Designing a minibinder against L-2-amino-thiazoline-4-carboxylic acid hydrolase

The target, a Lentisphaerota hydrolase or possibly one domain of it: MLRYQENNELHRDFHGTTNTTLNYIAEKYGVDAVREILRRTGREVYKSIREKLARGDASELIEHLNWFFYREGAEFTLTVKHNEIVFEVFECPAIRHLQKLGLEISPHICLQTEEVNHGMCQDTPWRSSVEHLGFGHCRQIFRKES

The starting binder, 73 residues long: DLSKAYEKIIESLSSSEKIDEDDLEDLAYEINILGAMLRFADSKNDEKLYKTFEKYVEELQKLIEKFEKQIKQ

Here is the predicted structure of the unmutated complex.
């Protein structure tokens, strides 16, 4: 058994457990349950981001998106203007890693992005959406409603 | 199937001499995500799923404690 080391691959391996879990929950409890747990993850696990968004402070969200995807080696752009954050990912690192492992990609994998983002915005003036522009290519949008 | 994915990660972590702070943060996030999954399983009275997630939370928590001591030294 090779140990984790300098490659920083631990985060990537959790894409596999996420993929499997989403399929299990969808099969047993349906897609609405998948949406429920993912939204709960956004609301509870990313509570700090959510609370700052509620105060009009998007700095932690911006830092999270920028740093987290940089570590994945993802190709992305992050644009901030007009109470709007546009985060475009050109090659989804989760999908790329699942393909590398030879795993069947869950049809629910992109719900992770959509519903976690919704949960992060819950009880804040921000709203989120995701545009699916192609396989492994998405644009995540956060807009502050006045 | 789910068990195989987590057991592979736990074996790899258990054989590792160290991880960096970024990996430790990832592990902490995963433990929190598993916590949300435990509450979901409990709400559905799914004892098998609950015990599965509980097992992995416990194993990962032991590993995070091990690595936290290593980093603070």
């Amino acid at each position: 058994m090779l140990r984790y080391q300098e490659n920083n691959e631990l985060h990537r391996d959790f894409h596999g457990t996420t993929n499997t879990t989403l399929n299990y929950i969808a099969e047993k409890y349906g897609v609405d349950a998948v949406r429920e747990i993912l939204r709960r993850t956004g609301r509870e696990v990313y509570k700090s981001i959510r609370e700052k968004l509620a105060r009009g402070d998007a700095s932690e969200l911006i830092e999270h998106l920028n740093w987290f995807f940089y570590r994945e080696g993802a190709e992305f752009t992050l644009t901030v203007k007009h109470n709007e954050i546009v985060f475009e990912v050109f090659e989804c690192p989760a999908i790329r890693h699942l393909q590398k492992l030879g795993l069947e990609i869950s049809p629910h994998i992109c719900l992770q992005t959509e519903e976690v983002n919704h949960g992060m915005c819950q009880d804040t003036p921000w709203r989120s959406s995701v545009e699916h522009l192609g396989f492994g290519h998405c644009r995540q949008i956060f807009r502050k409603e006045s | 199937d789910l068990s195989k994915a987590y057991e592979k990660i736990i074996e790899s972590l258990s054989s590792s001499e160290k991880i960096d702070e970024d990996d430790l943060e990832d592990l902490a996030y995963e433990i929190n995500i598993l916590g949300a999954m435990l509450r979901f399983a409990d709400s559905k009275n799914d004892e098998k799923l609950y015990k599965t997630f509980e097992k992995y939370v416990e194993e990962l928590q032991k590993l995070i404690e091990k690595f936290e001591k290593q980093i603070k030294q």

The site is mostly helical. The target offers nonpolar surface at Leu10, Phe14, Ile25, Ile37 and Val45, along with threonines, tyrosines and charged residues such as Lys28, Arg40, Glu44 and Arg71. The binder meets it mainly with its first two helices. All structures and outcomes here are model predictions, plausible but untested by experiment. Each design makes swaps in the baseline, the best binder so far, and is compared with it.

The first design combines Y6N and D26N, and it ranks lower. Binder Tyr6 rests against target Thr17, which the shorter asparagine hardly reaches. Binder Asp26 lies against target His11 and forms a salt bridge with Arg71, whereas neutral Asn26 finds no lasting partner. The binder also shifts position. Either loss could contribute, and the starting binder remains the baseline.

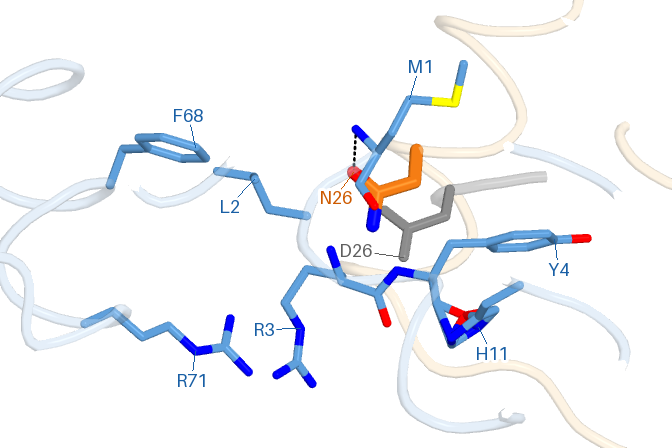
D26N near target His11 and Arg71, with the old side chain in gray, the new one in orange and target residues in blue. These views use one predicted model apiece and draw its polar contacts as dashes; the discussion ignores those that don't recur across predictions.

L13V with A36D is predicted to be tolerated. The smaller valine keeps binder Leu13's contact with target Leu10 but loses Tyr4. Binder Asp36 sits against target Arg40 as the alanine does, without forming the salt bridge their charges might suggest. Neither swap is kept.

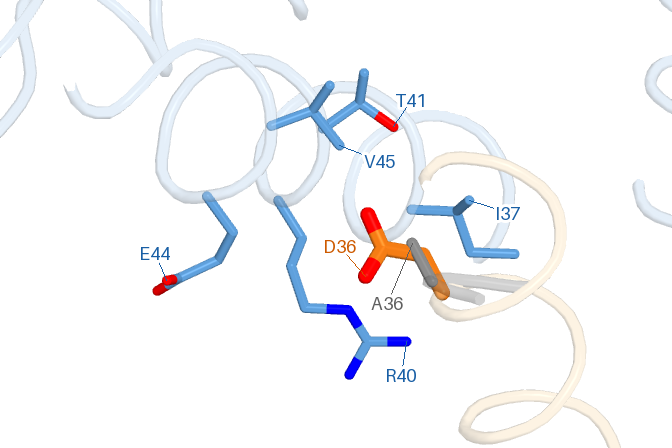
A36D with target Arg40, Thr41 and Glu44.

For L2D, A5S and L13M together, the predicted effect is negative. In the baseline, binder Leu2 covers target Thr20 and Thr21, Ala5 touches Thr17, and Leu13 meets Tyr4 and Leu10. The model cannot place the new binder reliably, so there are no contacts to compare. Making the nonpolar face of the first helix more polar is one possible cause.

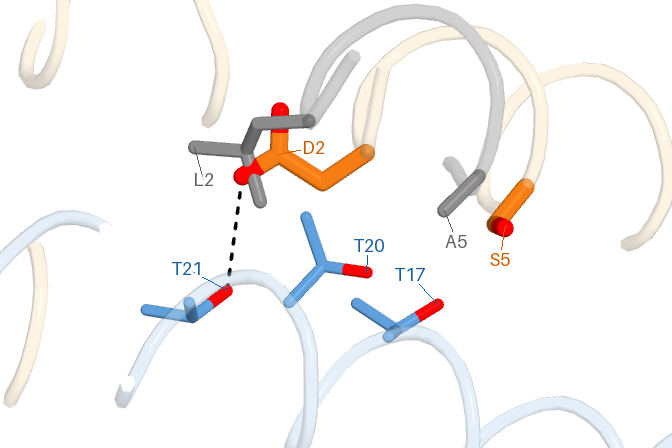
L2D and A5S with target Thr17, Thr20 and Thr21.

Pairing A5I with S16A leaves the ranking about level. Binder Ile5 extends alanine's contact with target Thr17 to Gly16 and Thr20, while binder Leu2 loses target Thr21. Binder position 16 only grazes the target in either form. The wider reach brings no net gain, and the baseline stands.

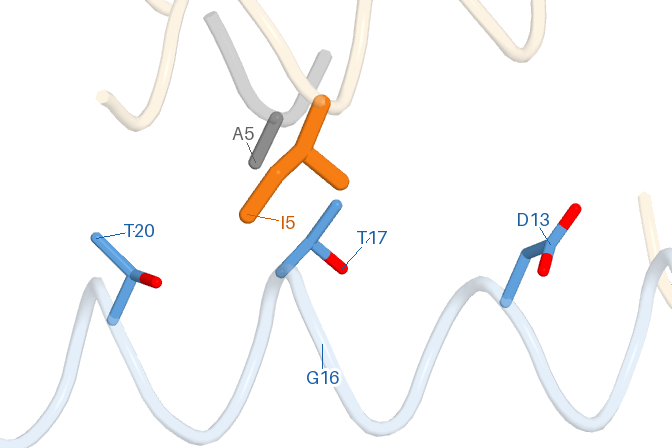
A5I with target Gly16, Thr17 and Thr20.

A design with Y6K, E30R and I33F comes out behind in the prediction. The original side chains lie against target Thr17, Phe14 and Val45, respectively, and the new binder has no trustworthy placement. Added positive charge or the bulk of phenylalanine could be responsible, but their effects cannot be separated.

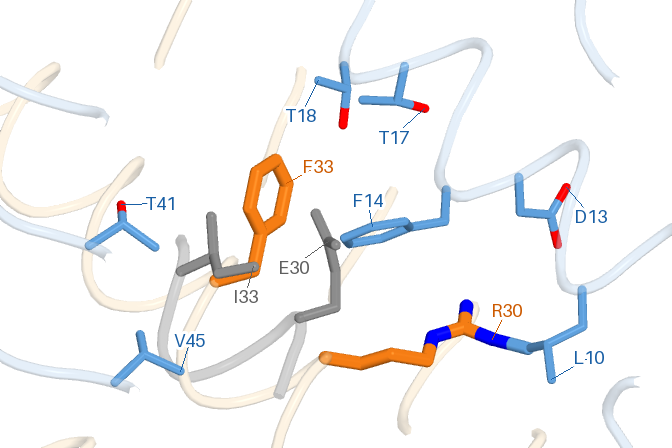
E30R and I33F with target Phe14, Thr18 and Val45.

With I9H, D23N and L34V, the predicted effect is neutral. Binder His9 touches target Asp13 and Phe14, as isoleucine does. Binder Asn23 trades aspartate's contacts with target Leu10 and Arg71 for a hydrogen bond to Asn7, and binder Val34 newly reaches target Phe14. The binder shifts, leaving target Tyr4 and letting its own Tyr6 hydrogen-bond to target Thr21. Gains and losses appear to cancel, and nothing is carried forward.

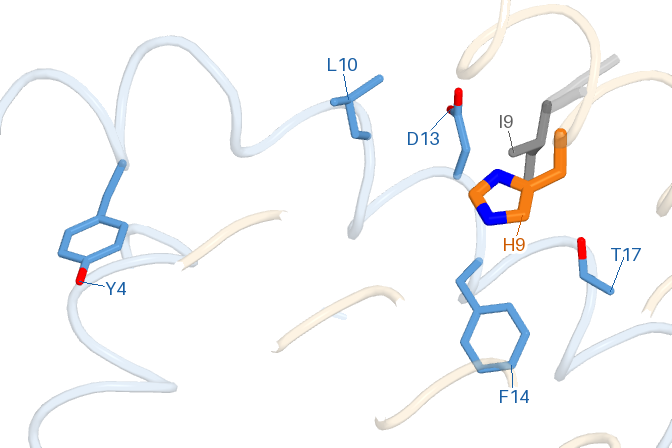
I9H with target Asp13, Phe14 and Thr17.

S12R and E17K rank about the same as the baseline. Binder Arg12 keeps serine's contact with target Tyr4 and adds a salt bridge to Asp13, while the binder's loop residue Lys17 only brushes target Arg3. Binder Asp23 loses target Leu10. Salt bridges exposed to water often add little, which may be the case here.

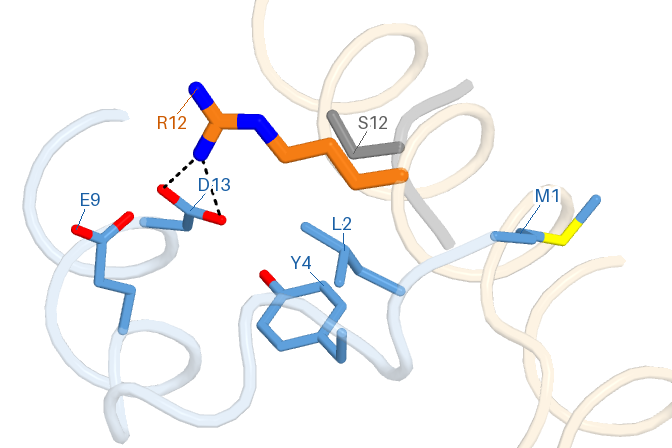
S12R with target Tyr4 and Asp13.

Next come L13A, D22M and K44L, which are predicted to be tolerated. Binder Ala13 gives up target Leu10 but makes a backbone hydrogen bond with Tyr4. Binder Met22 adds target Arg71 to the existing Trp67 contact, as binder Asp23 loses its salt bridge to that arginine. Binder Leu44 leans on target Tyr29 as lysine does, suggesting that a carbon chain suffices there. The baseline is unchanged.

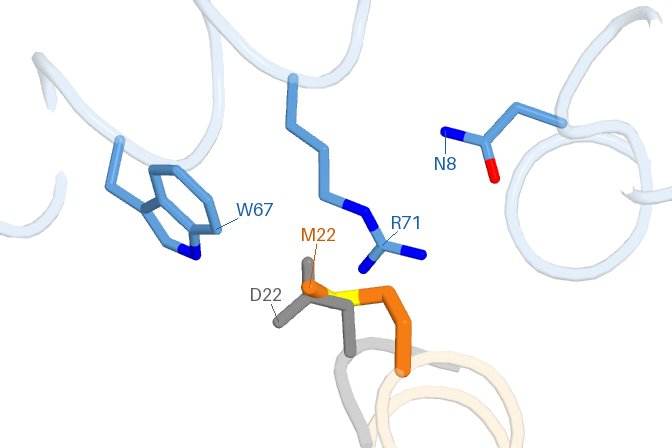
D22M with target Trp67 and Arg71.

The combination of A5I, I9H and N32D ranks far higher. Binder Ile5 adds target Thr20 to its Thr17 contact, and binder His9 adds target Thr17 to Asp13 and Phe14. Binder Asp32 touches target Val45 just as asparagine does. The binder shifts away from target Tyr4: its Leu2 reaches target Tyr24, its Tyr6 hydrogen-bonds to target Thr21, and its Phe53 settles against that same threonine.

A closer fit along this target helix may explain the gain. However, A5I and I9H each appeared earlier in designs that ranked level, one with a similar shift, and N32D is not tested alone, so no single swap earns the credit. All three enter the new baseline.

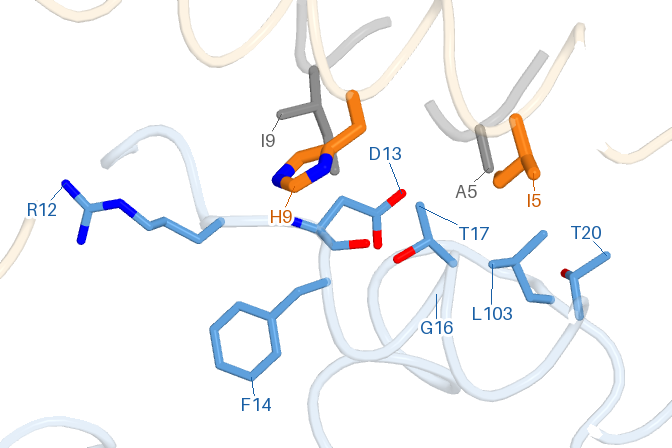
I9H and A5I with target Asp13, Phe14, Thr17 and Thr20.

Y6L together with D26Y is predicted to be damaging. Binder Leu6 still touches target Thr17 but has no hydroxyl to bond with Thr21. Binder Tyr26 replaces the salt bridge to target Arg71 with packing against His11, Trp67 and Phe68 and a hydrogen bond to Glu72. That broad new patch apparently fails to make up for what is lost, and both swaps are dropped.

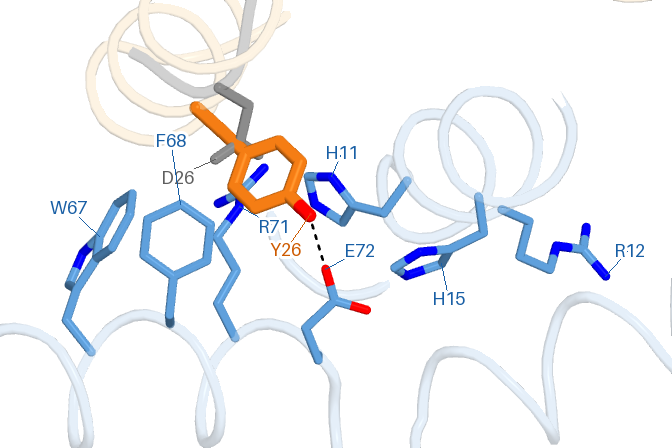
D26Y with target His11, Trp67, Phe68, Arg71 and Glu72.

With I5S and S15I, the design ranks worse. Binder Ser5 still touches target Thr20, but exchanges isoleucine's packing on Thr17 for a hydrogen bond to its backbone. Binder position 15 makes no stable contact either way. Lost nonpolar coverage at position 5 is the more visible explanation, though S15I could affect the binder itself.

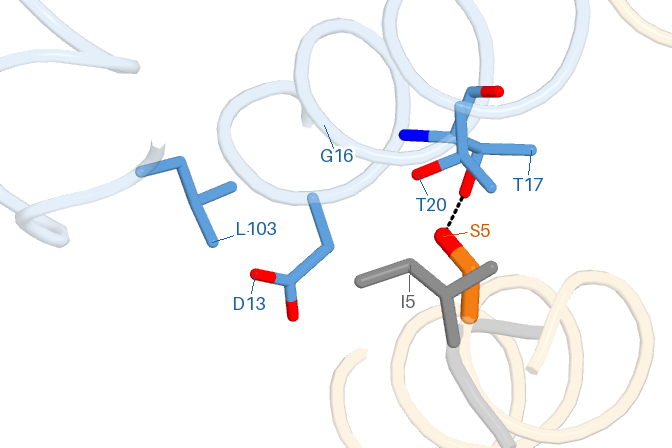
I5S with target Thr17 and Thr20.

The predicted effect of Y6F and E25Y is strongly negative. Binder Phe6 keeps the ring against target Thr17 but loses the hydrogen bond to Thr21, and binder His9 slips off target Phe14. Binder position 25 only skims target Trp67 before and after. The missing hydroxyl is a suspect, although these small contact changes do not explain so large a drop.

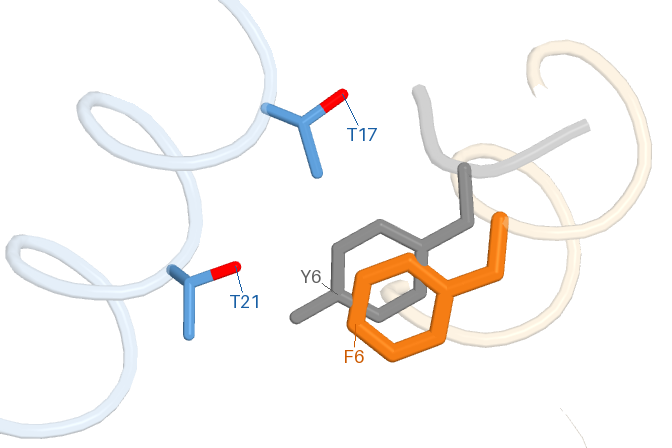
Y6F with target Thr17 and Thr21.

S16D, K44R and Y56F come out behind in the prediction. Binder Arg44 keeps lysine's contact with target Tyr29 and adds a salt bridge to Glu36. Binder positions 16 and 56 lose only faint contacts with target Leu10 and Thr17, respectively. The contacts offer no clear reason for the decline, and the baseline holds.

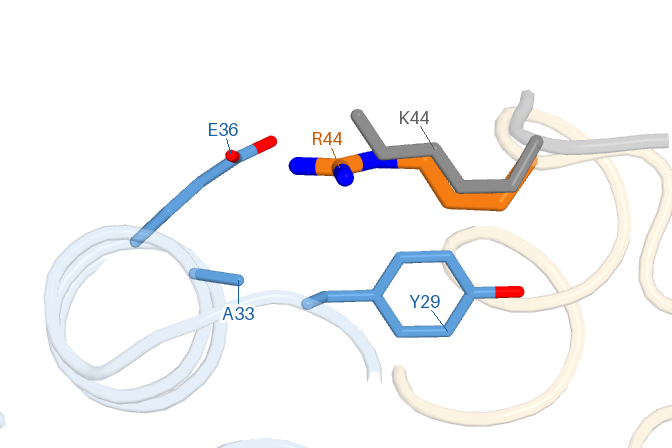
K44R with target Tyr29 and Glu36.

L13W plus M37K makes little predicted difference. Binder Trp13 reaches target Arg12, where leucine has no persistent contact in this baseline. Binder Lys37 keeps methionine's contact with target Thr21 and adds Ile37, presumably through its carbon chain, while binder Phe53 loses target Thr21. Neither swap is adopted.

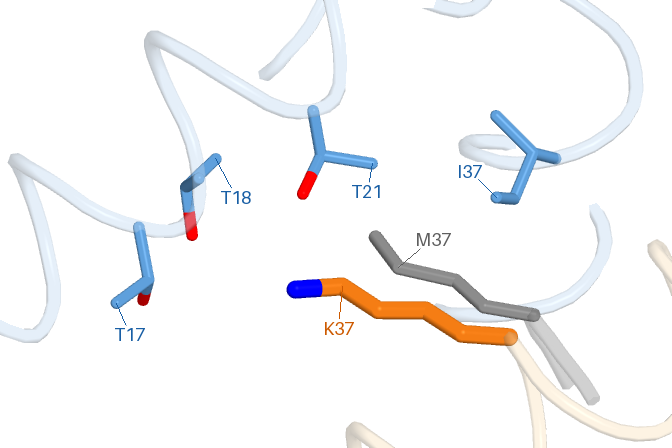
M37K with target Thr21 and Ile37.

Y6F paired with Y56I ranks lower. Binder Phe6 again stays on target Thr17 without the hydrogen bond to Thr21, and binder Ile56 loses tyrosine's slight contact with target Thr17. Every design replacing binder Tyr6 has fallen behind, which suggests that its ring and hydroxyl both suit this spot, though each carried other swaps too.

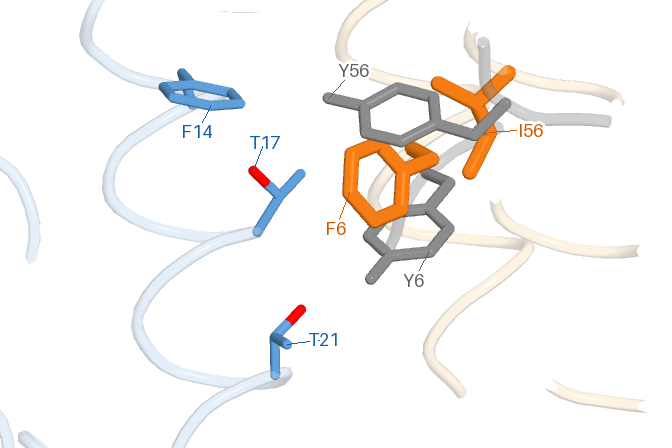
Y6F and Y56I with target Phe14, Thr17 and Thr21.

I19V with M37Y is predicted to be advantageous. Binder position 19, in a loop, has no lasting target contact in either form. Binder Tyr37 spans target Thr21 and Ile37, where the baseline's methionine touches only Thr21. Binder Lys44 also gains a salt bridge to target Glu36, while binder Tyr29 loses target Val45. The Lys37 design reached the same partners without improving, so a rigid ring may fill this space better, though I19V could contribute. Both swaps are kept.

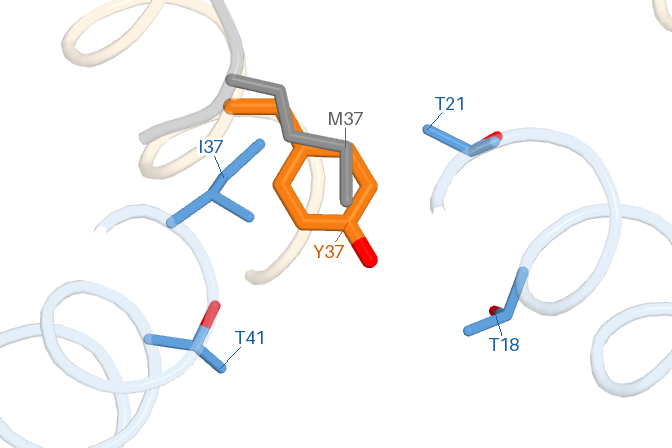
M37Y with target Thr21 and Ile37.

This design is the overall best, carrying A5I, I9H, I19V, N32D and M37Y. It ranks far higher than the starting binder, and its interface is predicted with confidence.

The final sequence: DLSKIYEKHIESLSSSEKVDEDDLEDLAYEIDILGAYLRFADSKNDEKLYKTFEKYVEELQKLIEKFEKQIKQ

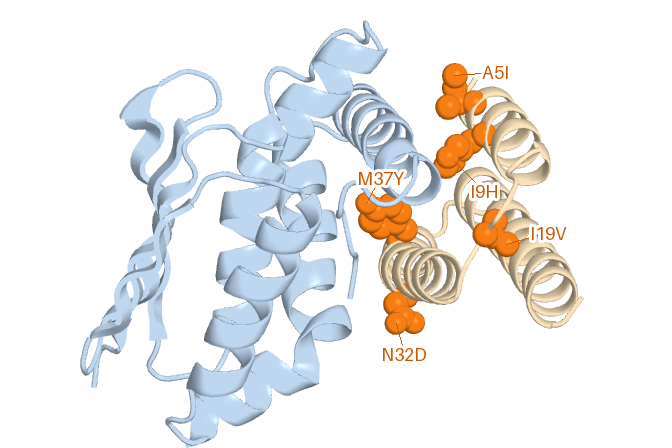
The final complex, with the target in pale blue, the binder in pale orange and side chains that differ from the start as orange spheres.

The predictions favor a binder that closely covers the target helix running from Asp13 to Tyr24. That means nonpolar side chains at binder positions 2 and 5, against target Thr20, and histidine at 9, across target Asp13, Phe14 and Thr17. They favor tyrosine at binder position 6, with its ring on target Thr17 and its hydroxyl bonded to Thr21, and tyrosine at 37, between target Thr21 and Ile37. Aspartate at 32 belongs to the favored combination, though its role is unclear.

Around these, binder Asp26, Arg39 and Asp46 pair with target Arg71, Glu44 and Lys28, respectively, and binder Phe40 lies in the patch around target Ile25, Tyr29 and Ile37. Of these four, only Asp26 was varied, and both designs replacing it ranked lower.

The predictions argue against replacing binder Tyr6 or Asp26, or putting small polar residues at positions 2 and 5, with the caveat that swaps were always tested in groups. Binder position 13 accepts varied side chains, and extra salt bridges or bulk at the edge of the site offer no dependable predicted gain.